A minibinder against a putative transcriptional regulator from Actinomycetes

The target was a putative transcriptional regulator from Actinomycetes, possibly a single domain of the full protein. Its binding site combined a nonpolar helical surface, a border rich in arginine, and a loop with backbone groups available for hydrogen bonding.

Target sequence: MREEVLQAAGELLFTEGMGGFTIDKVAALSGASKMTIYKWWPSKGALALDGYFRKVEPDLNFPDSGEIERDLRAQMRAFLGVIRDTAAGAIIGELIGQAQVDPELKAAFLQRYSGPRRALAVAAIRRAQERGQLRANVDPEVMVDQLWGRLLPPATCA

Starting binder, 64 residues: MSPQFRDADAILRNLIRSFVDPGAAPAVLETVIDFFETVFGPFSPEEKRLLREAAEEEAEEMRQ

Here is the predicted structure of the unmutated complex.
Amino acid sequence: MREEVLQAAGELLFTEGMGGFTIDKVAALSGASKMTIYKWWPSKGALALDGYFRKVEPDLNFPDSGEIERDLRAQMRAFLGVIRDTAAGAIIGELIGQAQVDPELKAAFLQRYSGPRRALAVAAIRRAQERGQLRANVDPEVMVDQLWGRLLPPATCA
Amino acid sequence: MSPQFRDADAILRNLIRSFVDPGAAPAVLETVIDFFETVFGPFSPEEKRLLREAAEEEAEEMRQ
């Protein structure tokens, strides 16, 4: 049931945008009750965030070609490609805007999506150190923070 | 110079220094230029020349 709700939320978002996104419509599309949905997602924004990233997550791979500079470039291009898609970009822009005035949504975005993406990048840097491509004395977390903090739109770093 | 140039220069130098092999410098340069131009728009020819010189400078220092 949780997965069916997420699938319905993602499809509704990409079909109707945030303007057409309601818990009532997600309930109708998924067959779940509103009470069941609120058990897992305390707000419309929280559901929309999870539905959005479930829909785009397959396109946000971190490749492992054995060449860290290629993998970093590919991952960054994939992320920018998703954000530059008109529908995906508009939806994430509205969600980020809502997060500025909704602390629960901001925390969810940072903890559920920004944090795991950072962790994937940190893991790739550590593998490159183990392969002897990157020096062992480089702090992987500092390197990732410098890349993401300077190279990505502020909304993705907040 | 553009504001993004200073960020690109700093990132480029730090990233090249993180590699064991200074021979990675040309690939790192391409990666940094490609990413910044995708996000912020094209660097001028002079800015690209300076970034290339920075990459060569870092690679040379690593050989010491």

The binder's first helix lay against target M143, R150 and L151, and its second ran past target E69, R73, M76 and L80. Between them, binder residues 17 to 20 were hydrogen-bonded to the target loop at Q133 and R135. Each trial altered the incumbent, meaning the best design so far, and was compared with it. All structures and outcomes here came from prediction and computed assessment of the interface, not from measurement.

Trial 1 changed F to K at position 35 in the binder's second helix, where the ring rested on target M76, L80 and L151. The variant ranked lower than the starting design, and no reliable binding arrangement emerged. Lysine probably suited this patch poorly because its charge would have to shed water among nonpolar side chains.

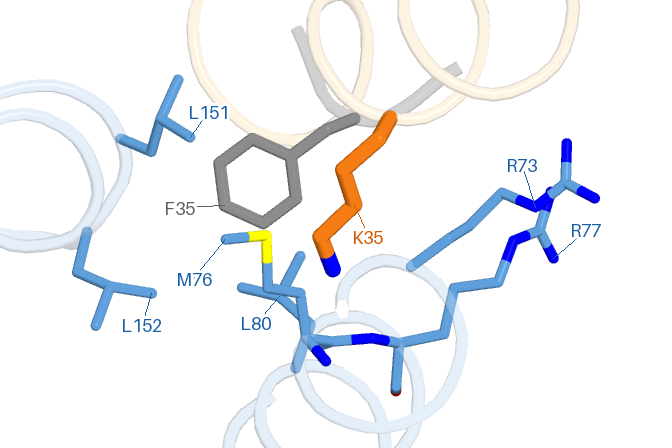
F to K at position 35, overlaid on the earlier pose, with the old side chain gray, the new one orange, and target M76, L80 and L151 among the residues in blue. In every panel, a dashed line is a polar contact in that particular model; the text follows the consensus of the predictions, so the two can differ.

Trial 2 combined A to L at position 27 with F to I at position 35. The alanine touched target E69, and the phenylalanine lay on target M76, L80 and L151. The pair was predicted to boost binding and gave a new incumbent. Binder L27 stayed against E69, I35 kept M76 and L151, and binder E30 gained a salt bridge to target R73. Fuller packing at position 27 may have helped, but neither substitution was tested alone.

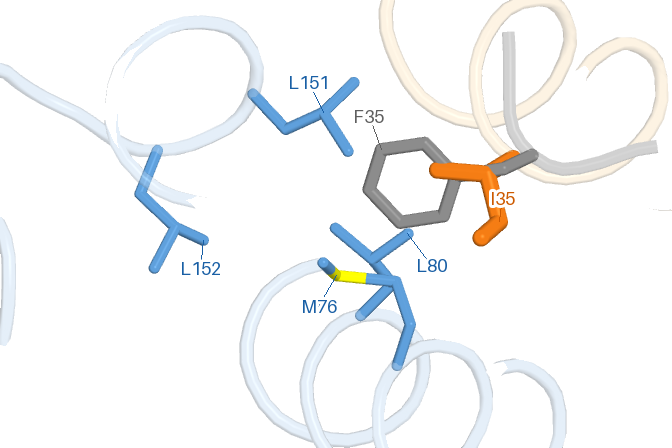
F to I at position 35, with target M76, L80, L151 and L152.

In trial 3, the substitution was V to P at position 20 in the binder's loop. The valine contacted target Q133 and R135 and shared a backbone hydrogen bond with Q133. Predicted affinity fell sharply, and the binder's placement became uncertain. Proline lacks an amide hydrogen and restricts the backbone, either of which could have disrupted the pairing between the loops.

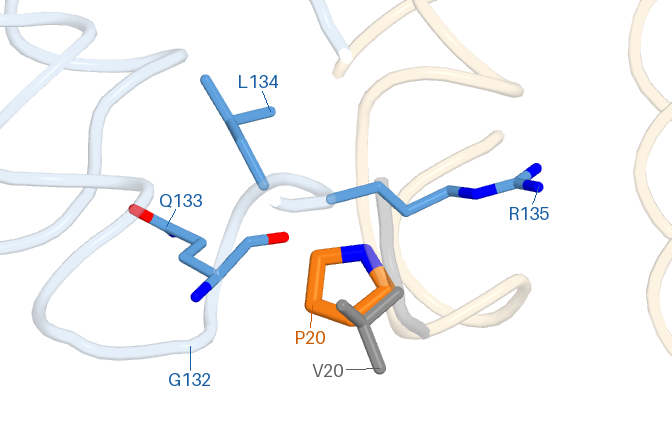
V to P at position 20, overlaid on the earlier pose, with target G132, Q133, L134 and R135.

Trial 4 changed L to N at position 27, where the leucine leaned on target E69. The result was a large predicted loss, with no dependable model of the complex. Asparagine is close to leucine in shape but polar, which suggested that this position relied on nonpolar packing even beside a glutamate.

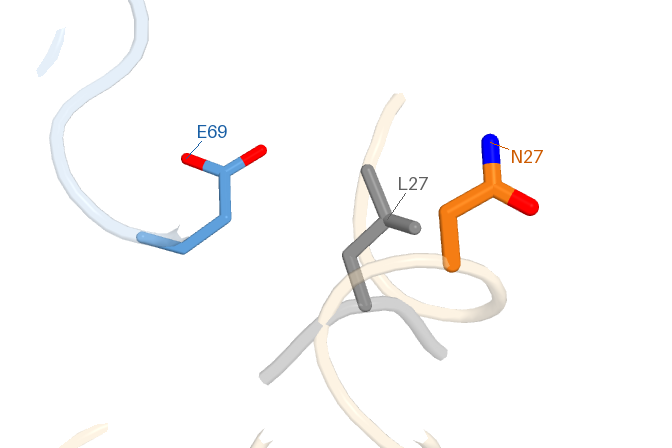
L to N at position 27, overlaid on the earlier pose, with target E69.

Trial 5 introduced S to I at position 18, at the end of the binder's first helix. The serine touched target V138 and paired through its backbone with that of target R135. This variant underperformed badly in silico, and its contacts could not be assigned reliably. A bulky, branched side chain may have prevented the close approach that backbone pairing requires.

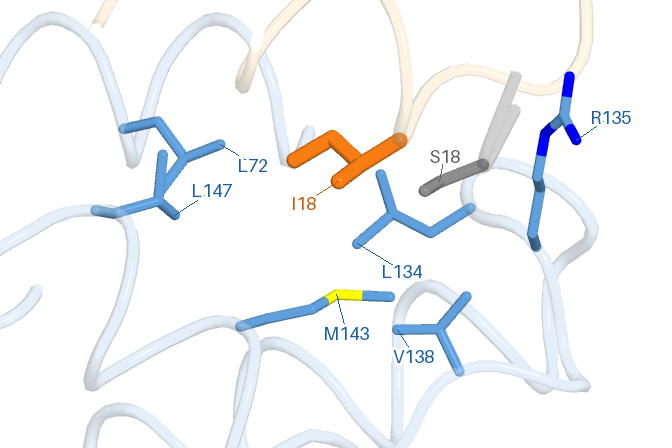
S to I at position 18, with target L134, R135, V138 and M143.

Trial 6 changed D to N at position 7, where the aspartate lay against target R150 in a salt bridge. Predicted binding was essentially unchanged, and the incumbent stayed. Binder N7 still touched R150 and formed a hydrogen bond to it. At this side-chain length, a neutral partner apparently served about as well as a charged one.

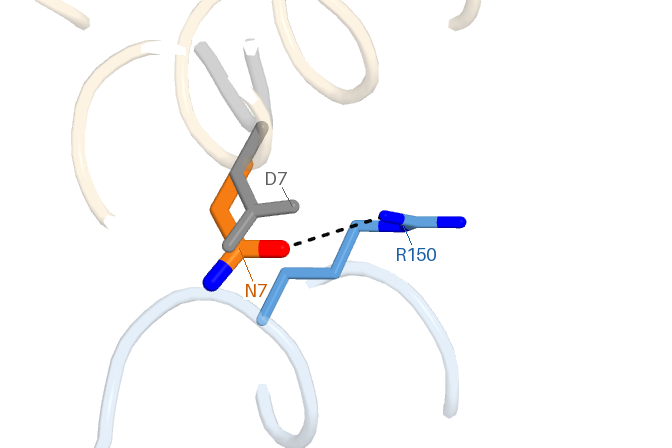
D to N at position 7, with target R150.

Trial 7 tested L to W at position 15, a first-helix residue in contact with target M143. The substitution was predicted to diminish binding greatly and left the bound orientation unresolved. The large, rigid indole was probably more than the space beside the methionine could hold.

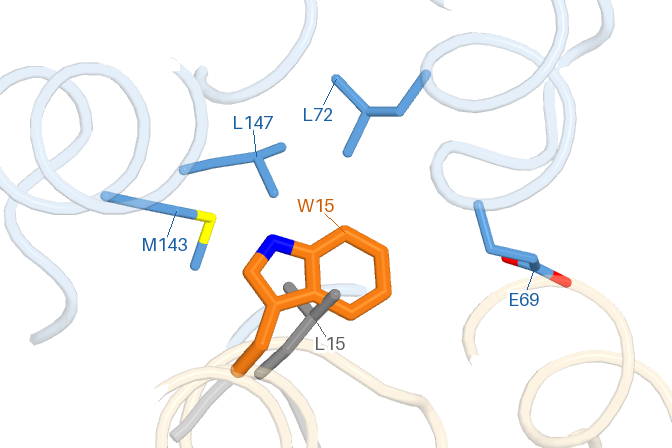
L to W at position 15, overlaid on the earlier pose, with target E69, L72, M143 and L147.

Trial 8 changed T to E at position 31, where the threonine sat against target R73. The variant ranked far lower. No trustworthy complex was obtained, despite the apparent opportunity for a salt bridge. The carboxylate may have been partly buried, or repelled by nearby target E69.

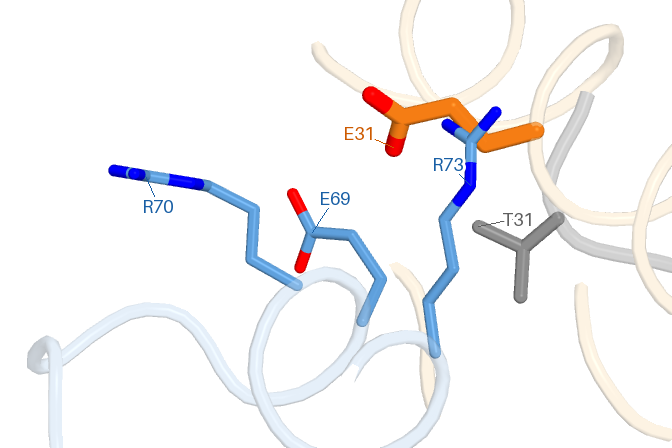
T to E at position 31, overlaid on the earlier pose, with target E69, R70 and R73.

In trial 9, the substitution was L to M at position 15, replacing the leucine that touched target M143. The two designs ranked about equally, and leucine was retained. Binder M15 preserved the contact with M143, presumably because a flexible nonpolar chain of similar volume could fit where tryptophan could not.

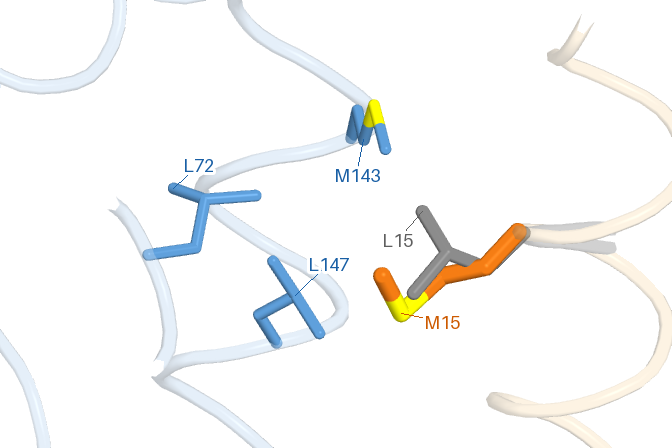
L to M at position 15, with target L72, M143 and L147.

Trial 10 paired R to K at position 17 with F to Q at position 19. The arginine's backbone was hydrogen-bonded to target R135, while the phenylalanine nestled among target I68, E69, Q133 and L134. Predicted affinity dropped steeply, and the binder could not be positioned with confidence. Loss of the ring was the likelier cause, since lysine offers the same backbone groups as arginine, but the effects were not separated.

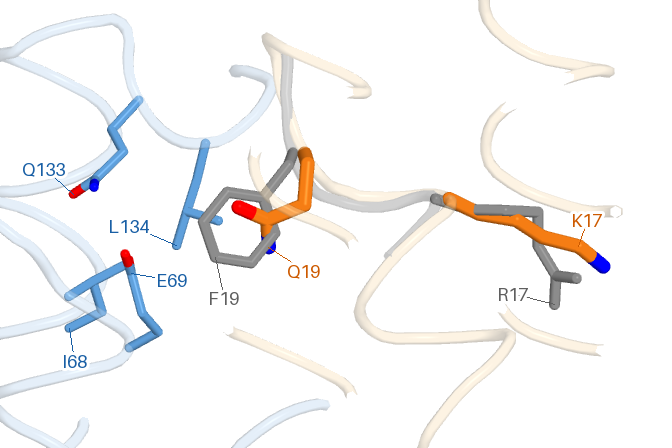
R to K at position 17 and F to Q at position 19, overlaid on the earlier pose, with target I68, E69, Q133 and L134.

Trial 11 changed F to W at position 40, where the phenylalanine only grazed target R84, R150 and L151. A large predicted loss followed, without a credible bound structure. Such light contacts did not explain the result, although the larger ring might have disturbed the binder's own packing.

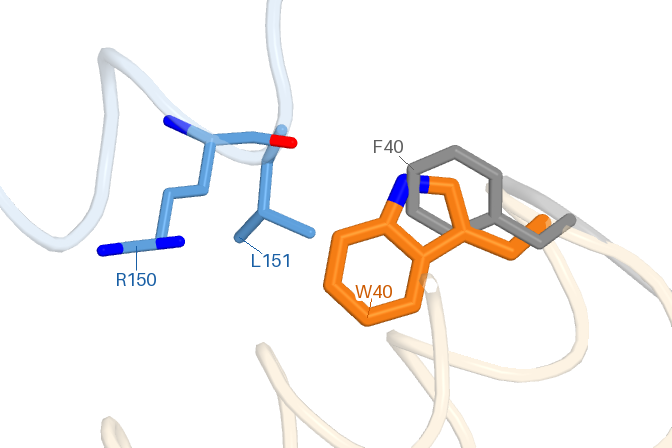
F to W at position 40, overlaid on the earlier pose, with target R150 and L151.

Trial 12 combined L to T at position 15 with S to P at position 18. The leucine contacted target M143, and the serine met target V138 and the backbone of R135. The combination underperformed severely in silico and yielded no well-defined interface. Threonine offers less nonpolar surface, and proline could have distorted the end of the helix, so either or both may have been responsible.

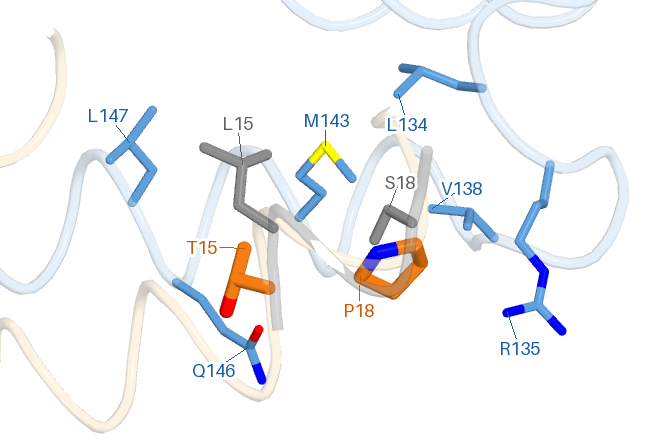
L to T at position 15 and S to P at position 18, overlaid on the earlier pose, with target R135, V138, M143 and L147.

Trial 13 changed D to E at position 7, where the aspartate formed its salt bridge with target R150. Predicted affinity rose substantially, and this variant became the incumbent. Binder E7 kept the salt bridge, while binder L15 gained target Q146 and L147 and binder F19 gained target M143. Binder F19, F36 and V39 lost contact with target Q133, L151 and L80, respectively. Because removing the charge had mattered little, the likely advantage was reach: an extra methylene may have let the first helix settle more favorably while still holding the arginine.

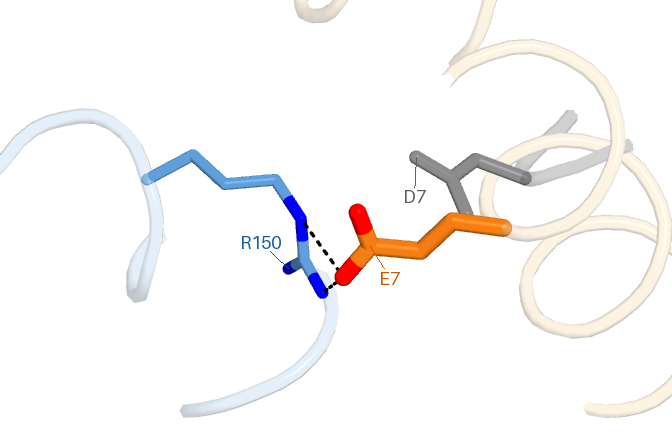
D to E at position 7, with target R150.

Trial 14 tested I to F at position 11, where the isoleucine rested on target R150. The substitution was predicted to diminish binding. The ring reached target Q146, L147 and R150, but binder L15 lost Q146 and L147, and binder S18 lost target V138. The phenylalanine appeared to make its contacts at the expense of others along the same helix.

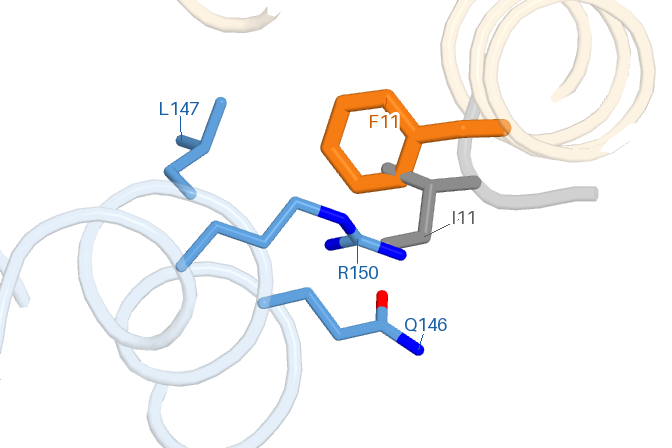
I to F at position 11, with target Q146, L147 and R150.

Trial 15 changed I to Y at position 11, again replacing the isoleucine beside target R150. This design ranked far below the incumbent. The tyrosine lay against target L147 and hydrogen-bonded to its backbone, but binder L15 parted from target M143 and Q146, and binder S18 from target V138. The new hydrogen bond apparently could not compensate for the packing that the ring displaced.

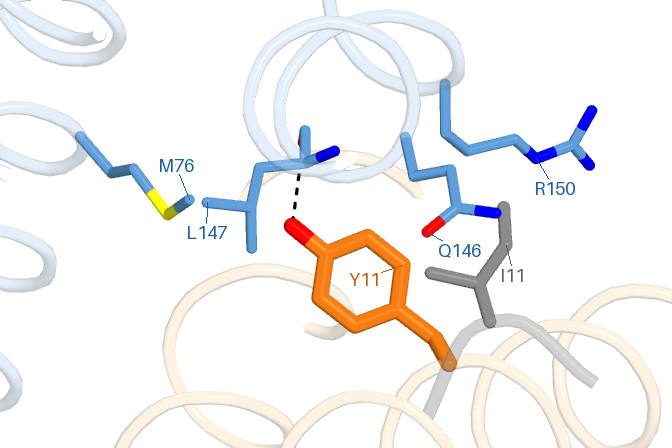
I to Y at position 11, with target M76, Q146, L147 and R150.

In trial 16, the substitution was S to T at position 18, where the serine touched target V138 and paired with the backbone of target R135. The predicted loss was large, and the binding geometry was left in doubt. Threonine retains a hydroxyl but, like isoleucine, branches next to the backbone, suggesting that even one added methyl crowded this position.

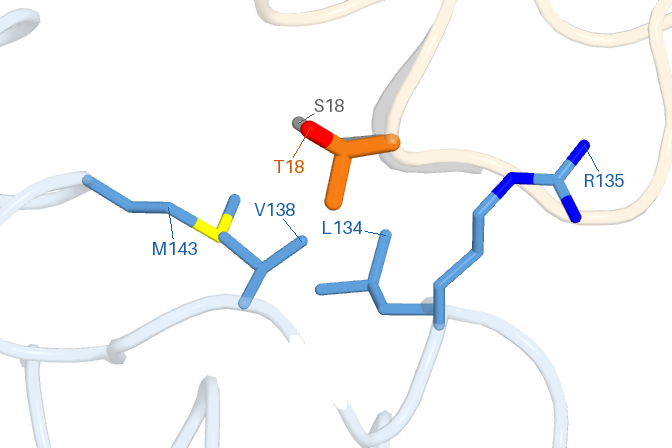
S to T at position 18, with target L134, R135, V138 and M143.

Trial 17 changed F to M at position 19, whose ring now contacted target I68, E69, L134 and M143. Predicted affinity fell heavily, and no convincing interface emerged. Nonpolar character alone seemed insufficient here, perhaps because a flexible chain could not replace the broad, rigid face of the ring.

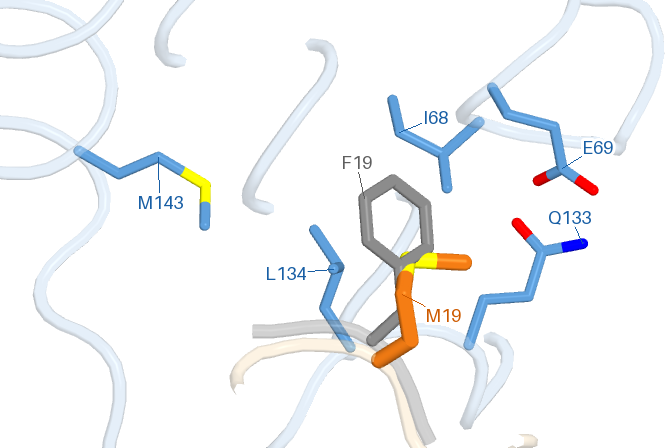
F to M at position 19, with target I68, E69, Q133, L134 and M143.

Trial 18 introduced L to F at position 27, where the leucine touched target E69. The variant outperformed the incumbent in silico and replaced it. Binder F27 spread across target E69, L72 and R73, and binder D34 gained a salt bridge to target R84. Meanwhile, binder F19 lost target I68 and E69, and binder A24 also lost E69. The ring probably covered more nonpolar surface, including the carbon portions of the charged side chains, consistent with asparagine's poor showing here.

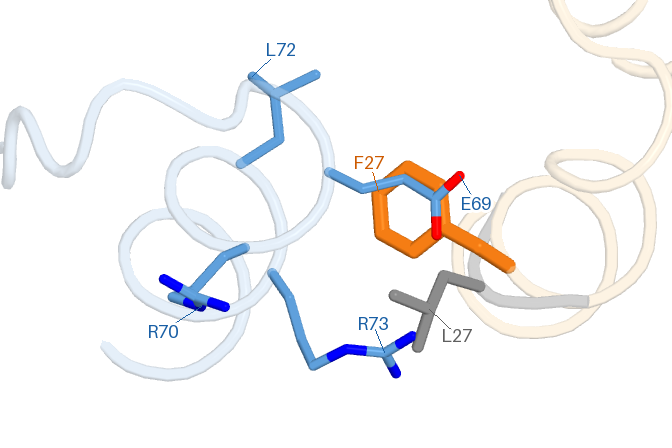
L to F at position 27, with target E69, R70, L72 and R73.

Trial 19 applied I to F at position 11 to the new incumbent, in which the isoleucine contacted target Q146. The outcome was a large predicted loss. The ring again met target Q146, L147 and R150, while binder N14 and L15 lost Q146 and binder F19 lost target M143. In both backgrounds, an aromatic residue here seemed to loosen the neighboring packing.

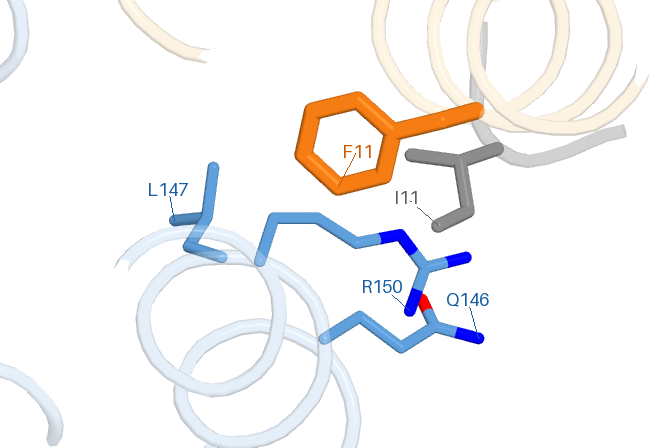
I to F at position 11, with target Q146, L147 and R150.

The best design overall was that of trial 18, which ranked far higher than the start and had a confidently predicted interface. It carried D to E at position 7, A to F at position 27 and F to I at position 35.

Final binder: MSPQFREADAILRNLIRSFVDPGAAPFVLETVIDIFETVFGPFSPEEKRLLREAAEEEAEEMRQ

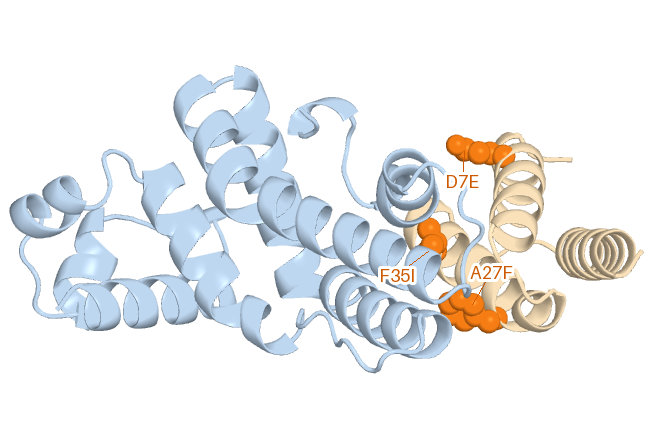
The whole final complex, with the target pale blue, the binder pale orange, and side chains that differ from the start as orange spheres.

Along the binder's first helix, the predictions favored glutamate at position 7 to reach target R150, isoleucine at position 11, and leucine or the comparable methionine at position 15 against target M143. Facing the target loop, they favored a small serine at position 18, phenylalanine at 19 and valine at 20, preserving backbone hydrogen bonds to target Q133 and R135. On the second helix, they favored phenylalanine at position 27 and a nonpolar residue at 35 against target M76 and L151, although isoleucine's own contribution was never isolated. Acidic binder residues E30 and D34 complemented the arginine border in the final model but were not varied.

The predictions disfavored aromatic rings at binder position 11, tryptophan at 15 or 40, branching at 18, removal of the ring at 19, and proline at 20. They also disfavored asparagine at 27, glutamate at 31 and lysine at 35. Overall, they favored a binder that kept its backbone close to the target loop, covered the nonpolar surface without crowding it, and placed its acidic groups at the edges.